Biochemist: The target is a sulfurtransferase TusA family protein: MATGRYDRSIAMKQQFTTWWDWLLSKDVISISRELHCVELPDGEVVRVTHTVDCMDTACPRPQMAVMNMMESMEKGDVLELITDNPSAIETVPALVLVLYSEHLATIHTDDGWSIYIRKGE

The starting antibody Fv, numbered sequentially along each chain, is: VH: DVQLKQSGPGLVQPSQSLSITCTVSGFSLTSDGVHWVRQSPGKGLEWLGVIFSDGDTNYNAAFISRLTISKDNSKSQVFFKMNSLQANDTGIYYCGRDDDTGLIDYWGQGTSVTVSS VL: DIQMTQTTSSLSASLGDRVTISCRASQDINAYLNWYQQKPDGTVKLLIYYVVLLHSGVPSRFSGSGSGTDYSLTISNLEQEDIATYFCQQSRYTPLTFGGGTKLEIK

Modelled complex:
């Protein structure tokens, strides 16, 4: 699992304060831009460009993490959301439709789930 | 079951302070935050501020000079204190739970506050 | 501050009707839009979060839609218990802000 810290200098240049920016300032949410490939259940291989680790209490509402990460992604980018929160299984696919994006797969893992989302428009 | 129960006075004299205690059950104040929102005839619903799970606070700038939100985690209580009340502070004051995302998923019953002129 | 506008302050409809309540944000809130129900006795409940997600226990006759600055709440097959005031709220930016509310009455 790749982890990393969000670049605060980019967030501090924004003119408006958001709840996401406040959460990042607490250094509790782990995000990564390390590229890697994943084979989905249908055999498609996708190149993951963004990973958010929402295991345990890192992000109590993975839906918010999806919304904020998708805001910084470009069309075609792929988000890997790692979570042990079962509410995400039903709600994230519905949410990505609102964001004009595509739910690619939900993969059950030993410790939870990995959810894959491709950024659309 | 998540519950937020509010106590405090209903009638307040002008220039006095308002104190409301929000007692929570079904969740820990070390895991979730608590917001305060009021409803008034002139301005509808107004967000007043929040105390986060870690004890940090964020206040609406319009109220920051006279509002203090604090808590006692071991007693499951959140304390709201607002000074220098005037007639336009009349309204219903609510506390509500948040998982630190700005979503108020469970609300207290409300405390009706009247500031007599 | 983000201004949230519900231009319809009051609606009257019949049991079984379908109604839609509109909400507009003064700038793009990127689907950080939530809906609350306030009953006549003052009880407030979360209905929908992030435009489309139903909160636990909310009947499926409630649904939401919208994006950017324009959002709506739809109530299908109105029931007597739906008499309430409905508020939108944005949770993208501080301070959190609410719409003025839409009071729903059943004739």
């Amino acid at each position: 699992m790749a982890t990393g810290r969000y670049d605060r200098s980019i967030a501090m240049k924004q003119q408006f304060t958001t709840w996401w920016d406040w959460l990042l300032s607490k250094d509790v949410i782990s995000i990564s831009r390390e590229l890697h490939c994943v084979e989905l259940p249908d055999g498609e291989v996708v190149r993951v460009t963004h990973t958010v680790d929402c295991m345990d209490t890192a992000c109590p509402r993975p839906q918010m993490a999806v919304m904020n990460m998708m805001e910084s992604m470009e069309k075609g980018d792929v988000l890997e959301l790692i979570t042990d929160n079962p509410s995400a299984i039903e709600t994230v696919p519905a949410l990505v439709l609102v964001l004009y994006s595509e739910h690619l797969a939900t993969i059950h893992t030993d410790d939870g789930w990995s959810i894959y989302i491709r950024k659309g428009e | 079951d998540v519950q937020l129960k509010q106590s405090g006075p209903g009638l307040v004299q002008p220039s006095q302070s308002l104190s409301i205690t929000c007692t929570v059950s079904g969740f820990s104040l070390t895991s979730d935050g608590v917001h305060w929102v009021r409803q008034s005839p002139g301005k509808g619903l107004e967000w007043l501020g929040v105390i986060f799970s870690d004890g940090d606070t964020n206040y609406n700038a319009a109220f920051i000079s006279r509002l203090t939100i604090s808590k006692d985690n071991s007693k499951s209580q959140v304390f709201f204190k607002m000074n220098s009340l005037q007639a336009n502070d009349t309204g219903i004051y609510y506390c509500g739970r948040d998982d630190d995302t700005g979503l108020i998923d469970y609300w207290g019953q409300g405390t009706s506050v009247t500031v007599s002129s | 501050d983000i201004q949230m506008t519900q231009t319809t302050s009051s609606l009257s409809a019949s049991l079984g009707d379908r109604v839609t309540i509109s909400c507009r944000a003064s700038q793009d809130i990127n689907a950080y839009l939530n809906w609350y129900q306030q009953k006549p006795d003052g009880t407030v409940k979360l209905l929908i979060y992030y435009v489309v997600l139903l909160h636990s226990g909310v009947p499926s006759r409630f649904s939401g839609s919208g994006s950017g600055t324009d959002y709506s709440l739809t109530i299908s097959n109105l029931e007597q218990e739906d008499i309430a005031t409905y508020f939108c709220q944005q949770s993208r930016y501080t301070p959190l802000t609410f719409g003025g509310g839409t009071k729903l009455e059943i004739k």

Structural biologist: All structures and effects on binding here are computed by a model, not measured.

Biochemist: The first round is light-chain Tyr50Arg. What happens?

Structural biologist: Predicted affinity is far lower. Tyr50 lies against the target's helical Gln63, Met64 and Met67, and with arginine the antibody cannot be placed reliably. A flexible, charged side chain is probably a poor substitute for a ring against those methionines. The starting design remains the baseline.

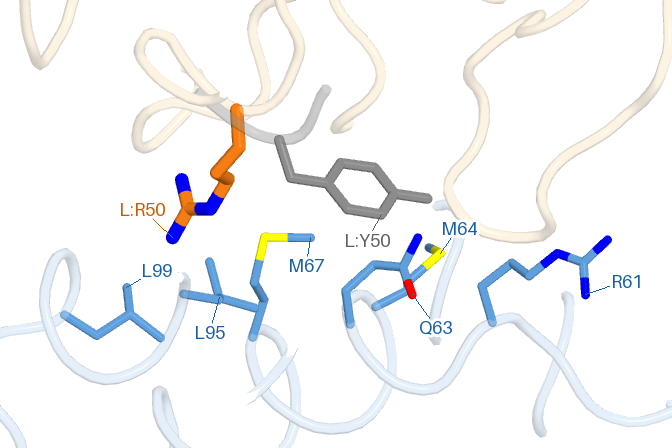
Light-chain Tyr50Arg, with the old side chain gray, the new one orange, and target residues including Gln63, Met64 and Met67 blue. Each close-up shows one of several predicted models, with close polar atoms joined by dashes; only those that persist from model to model count as bonds in the text.

Biochemist: What about light-chain Tyr32Asp together with Tyr93Asn?

Structural biologist: The predicted effect is about neutral, so neither is kept. Asp32 gives up the tyrosine's packing against target Met64 and Met67 and its hydrogen bond to Asn68. Position 93 shifts from target Thr18 to Thr17, while the heavy chain gains contacts with target Pro60 and Arg61. Gains and losses may cancel.

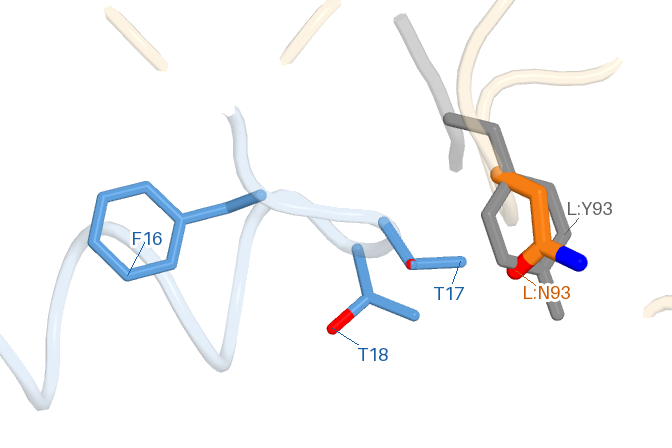
Light-chain Tyr93Asn beside target Phe16, Thr17 and Thr18.

Biochemist: And light-chain Tyr49Thr, in the framework?

Structural biologist: It is inferior by the score and is dropped. The tyrosine only grazes target Arg61, Gln63 and Thr91, and threonine makes no lasting contact. Such light contacts hardly explain the decline, though the ring may support the neighboring loop.

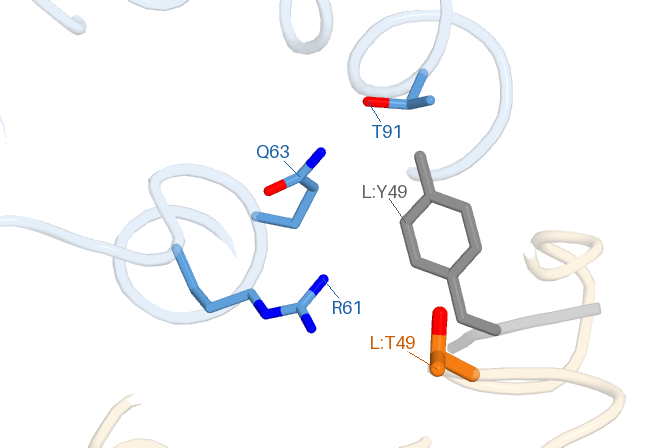
Light-chain Tyr49Thr near target Arg61, Gln63 and Thr91.

Biochemist: How does heavy-chain Asp105Tyr, in CDR-H3, fare?

Structural biologist: Predicted affinity is essentially unchanged, and the baseline stays. The salt bridge from Asp105 to target Arg61 disappears, as does the one from heavy-chain Asp99, and tyrosine finds no stable partner. Those bridges seem to add little overall, perhaps because pairing charges means stripping water from them.

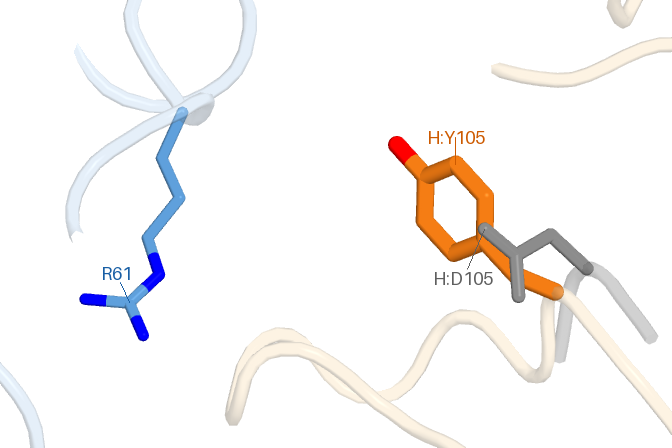
Heavy-chain Asp105Tyr with target Arg61.

Biochemist: What does light-chain Tyr32Lys do in CDR-L1?

Structural biologist: Its predicted effect is positive, making this the new baseline. Lysine keeps the contact with target Met67 but trades Met64 and Asn68 for a salt bridge to Glu71. Light-chain Leu53 also picks up target Gln63. Lysine plausibly fits because its hydrocarbon stem can lie along methionine while its tip reaches the acid, which the earlier aspartate could not offer.

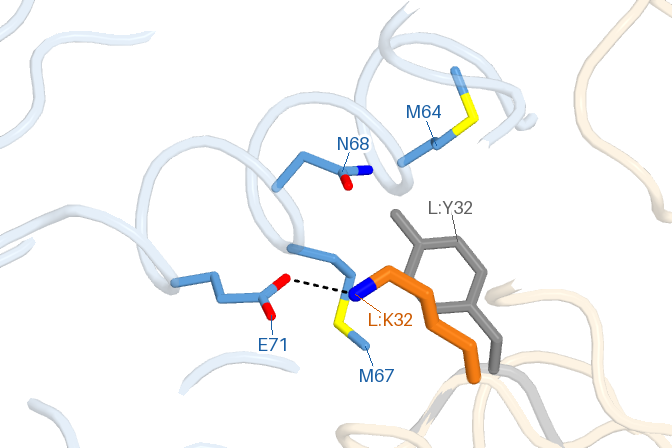
Light-chain Tyr32Lys among target Met64, Met67, Asn68 and Glu71.

Biochemist: Next come light-chain Val52Tyr and Leu53Met, both in CDR-L2.

Structural biologist: That pair is far inferior by the score and is discarded. In the baseline, Val52 touches target Val98, and Leu53 rests against Gln63 and Thr91. The variant has no dependable binding arrangement. A bulkier ring and a longer chain may crowd this helical surface, but their effects cannot be separated.

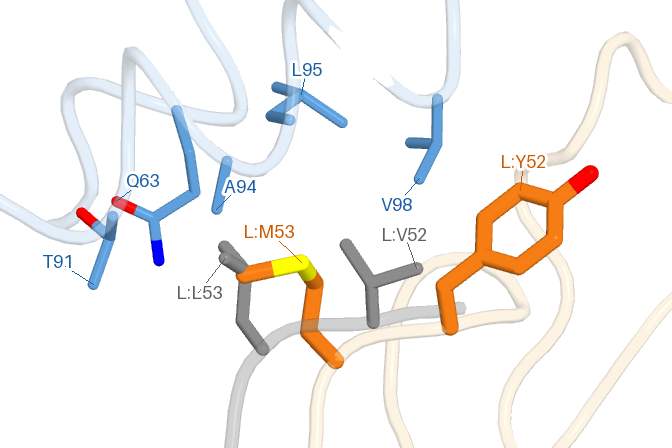
Light-chain Val52Tyr and Leu53Met facing target Gln63, Thr91, Ala94, Leu95 and Val98.

Biochemist: And light-chain Leu53Asp alone?

Structural biologist: The predicted effect is strongly negative, so leucine stays. Again the model cannot settle on how the partners meet. Replacing leucine's packing against target Gln63 and Thr91 with a short carboxylate probably puts an unpaired charge on a partly hydrophobic patch.

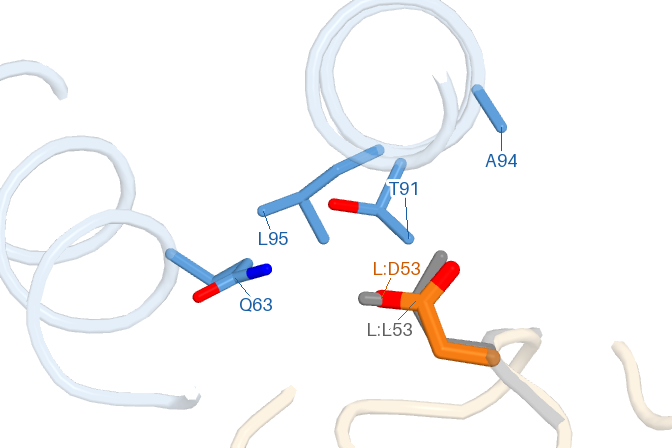
Light-chain Leu53Asp laid onto the earlier design's pose, near target Gln63, Thr91, Ala94 and Leu95.

Biochemist: This round combines heavy-chain Asp100Asn with light-chain Thr94Tyr. What is the result?

Structural biologist: Predicted affinity is higher, and both swaps enter the baseline. In CDR-H3, Asp100 contacts target Trp22 and pairs with Arg61, whereas asparagine only brushes the surface. In CDR-L3, Tyr94 keeps the backbone hydrogen bond to target Thr17 and the packing against Trp19, exchanging Phe16 contacts for packing along Thr17 and Thr18.

Elsewhere, heavy-chain His35, Trp47 and Val50 leave target Trp19, while heavy-chain Asp54 and Asn58 gain hydrogen bonds to target Trp22 and the Phe16 backbone, respectively. This region appears to reseat, and neither swap can take sole credit.

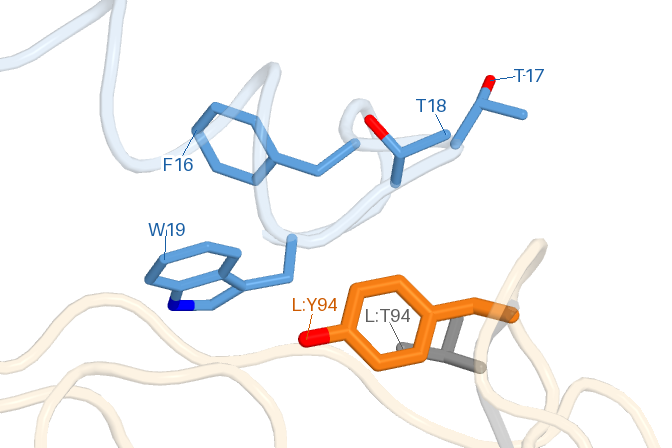
Light-chain Thr94Tyr alongside target Phe16, Thr17, Thr18 and Trp19.

Biochemist: What about heavy-chain Tyr59Arg with Thr101Ser?

Structural biologist: Predicted affinity is much lower, so the baseline holds. Neither residue at position 59, in CDR-H2, engages the target consistently. In CDR-H3, Ser101 retains target Met64 and replaces packing against Arg61 with a hydrogen bond to its backbone. Despite some gains elsewhere, hydrogen bonds to target Trp22 and Tyr100 vanish, along with a contact to Val98. The local changes do not reveal which swap is responsible.

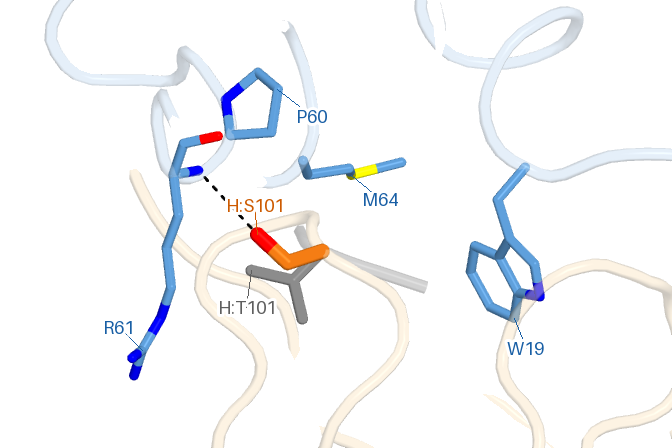
Heavy-chain Thr101Ser near target Trp19, Pro60, Arg61 and Met64.

Biochemist: And heavy-chain Tyr59Arg with light-chain Asn30Phe?

Structural biologist: By the score this is also far inferior, and it is set aside. Position 30, in CDR-L1, touches target Glu71 either way, and Arg59 merely skims Gln14. Heavy-chain Asp54 and Asp56 lose some contacts with target Trp22 and Lys26. Arg59 is common to both rounds and may disturb CDR-H2, although it never appears alone.

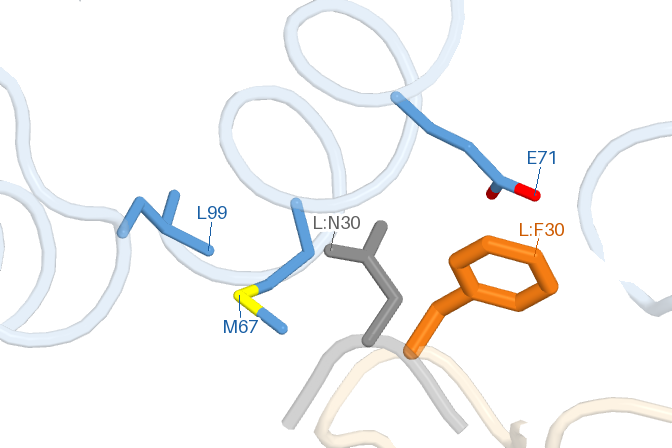
Light-chain Asn30Phe beside target Met67, Glu71 and Leu99.

Biochemist: How does light-chain Tyr93Pro come out?

Structural biologist: It is superior by the score and joins the baseline. Tyrosine lies against target Thr17 and Thr18, while proline scarcely reaches them, so added contact does not explain the gain. Proline restricts the backbone and may hold CDR-L3 in a shape that suits neighboring Tyr94.

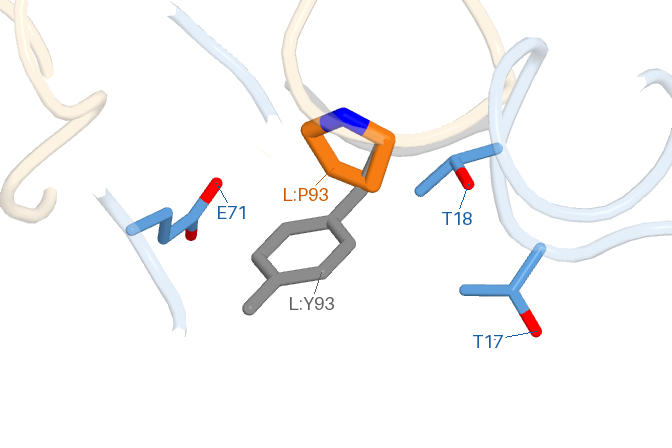
Light-chain Tyr93Pro with target Thr17, Thr18 and Glu71.

Biochemist: What does heavy-chain Thr101Ser do by itself?

Structural biologist: The predicted effect is positive, and the swap is carried forward. Serine keeps target Met64 but stops packing against Arg61, and heavy-chain Ile64 loses target Gln15. Removing a methyl group may ease a tight fit. The result also points further toward Tyr59Arg as the earlier problem, although the baseline now includes light-chain Pro93.

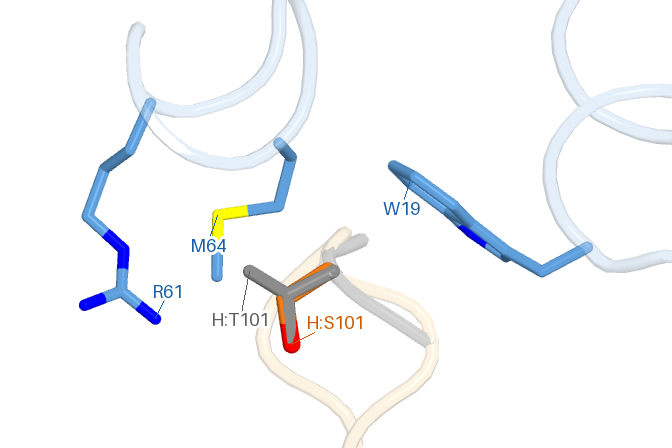
Heavy-chain Thr101Ser beside target Trp19, Arg61 and Met64.

Biochemist: What happens with light-chain Leu53Phe?

Structural biologist: Predicted affinity is far lower, and leucine is retained. Phenylalanine still meets target Gln63 and Leu95 but loses Thr91. Contacts appear with target Arg61 and Asn68, yet light-chain Lys32, Tyr50 and Val51 lose their packing against Met67, Leu95 and Val98, respectively. The ring probably displaces its neighbors, suggesting that shape matters here as well as hydrophobicity.

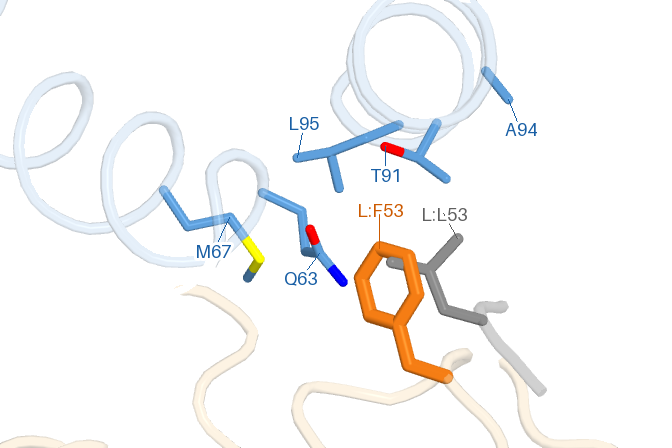
Light-chain Leu53Phe among target Gln63, Met67, Thr91, Ala94 and Leu95.

Biochemist: And light-chain Tyr50Trp?

Structural biologist: Here the predicted effect is negative, leaving the baseline unchanged. Tryptophan preserves contact with target Gln63, Met64 and Met67 but exchanges Leu95 for Arg61. Heavy-chain Ser101 and Leu103 shift from target Met64 to Arg61, which also comes close to the like charge of heavy-chain Arg97. A larger ring seems better tolerated than arginine, but apparently still upsets the packing.

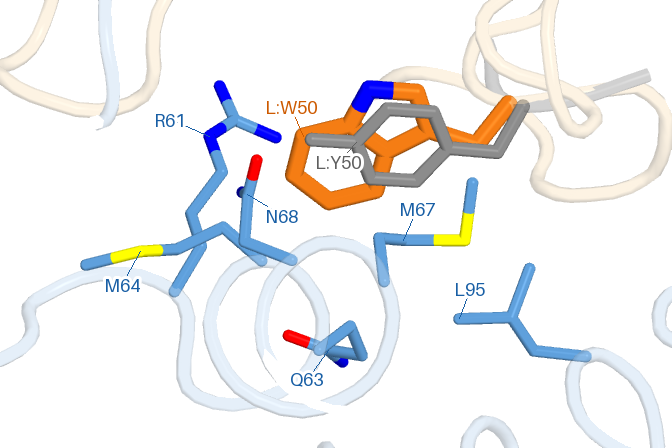
Light-chain Tyr50Trp with target residues including Arg61, Gln63, Met64, Met67 and Leu95.

Biochemist: Which design is best overall?

Structural biologist: The one carrying heavy-chain Asp100Asn and Thr101Ser with light-chain Tyr32Lys, Tyr93Pro and Thr94Tyr. Its predicted affinity is far higher than the starting design's, and its interface is modelled with confidence.

Its sequence is: VH: DVQLKQSGPGLVQPSQSLSITCTVSGFSLTSDGVHWVRQSPGKGLEWLGVIFSDGDTNYNAAFISRLTISKDNSKSQVFFKMNSLQANDTGIYYCGRDDNSGLIDYWGQGTSVTVSS VL: DIQMTQTTSSLSASLGDRVTISCRASQDINAKLNWYQQKPDGTVKLLIYYVVLLHSGVPSRFSGSGSGTDYSLTISNLEQEDIATYFCQQSRPYPLTFGGGTKLEIK

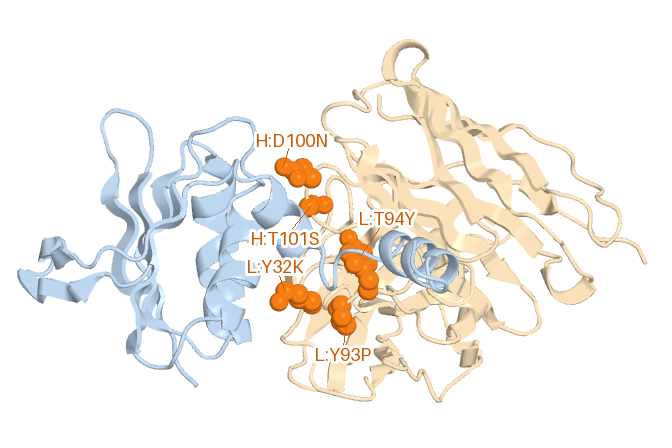
The whole final complex, with the target pale blue, the binder pale orange and side chains that differ from the start as orange spheres.

Biochemist: So what does this target want from a binder?

Structural biologist: The predictions favor closely fitted, uncharged side chains on the target's helical surface around Met64, Met67, Leu95 and Val98: light-chain Tyr49 and Tyr50, valines at 51 and 52, and leucine at 53. Nearby, target Glu71 takes positive partners, light-chain Lys32 and Arg92.

Around target Trp22 and Lys26, the favored design uses aromatic heavy-chain Phe52 and acidic Asp54 and Asp56. Heavy-chain Asn58 bonds to the target backbone, and Tyr59 now rests against target Lys13. Light-chain Tyr94 covers target Thr18 and Trp19, with proline preferred just before it. In CDR-H3, a small serine suits position 101, while salt bridges to target Arg61 appear less important.

The predictions argue against charge or larger rings at light-chain 50 and 53, against trimming light-chain Tyr49 to threonine and, less certainly, against extra bulk at light-chain 52 or arginine at heavy-chain 59.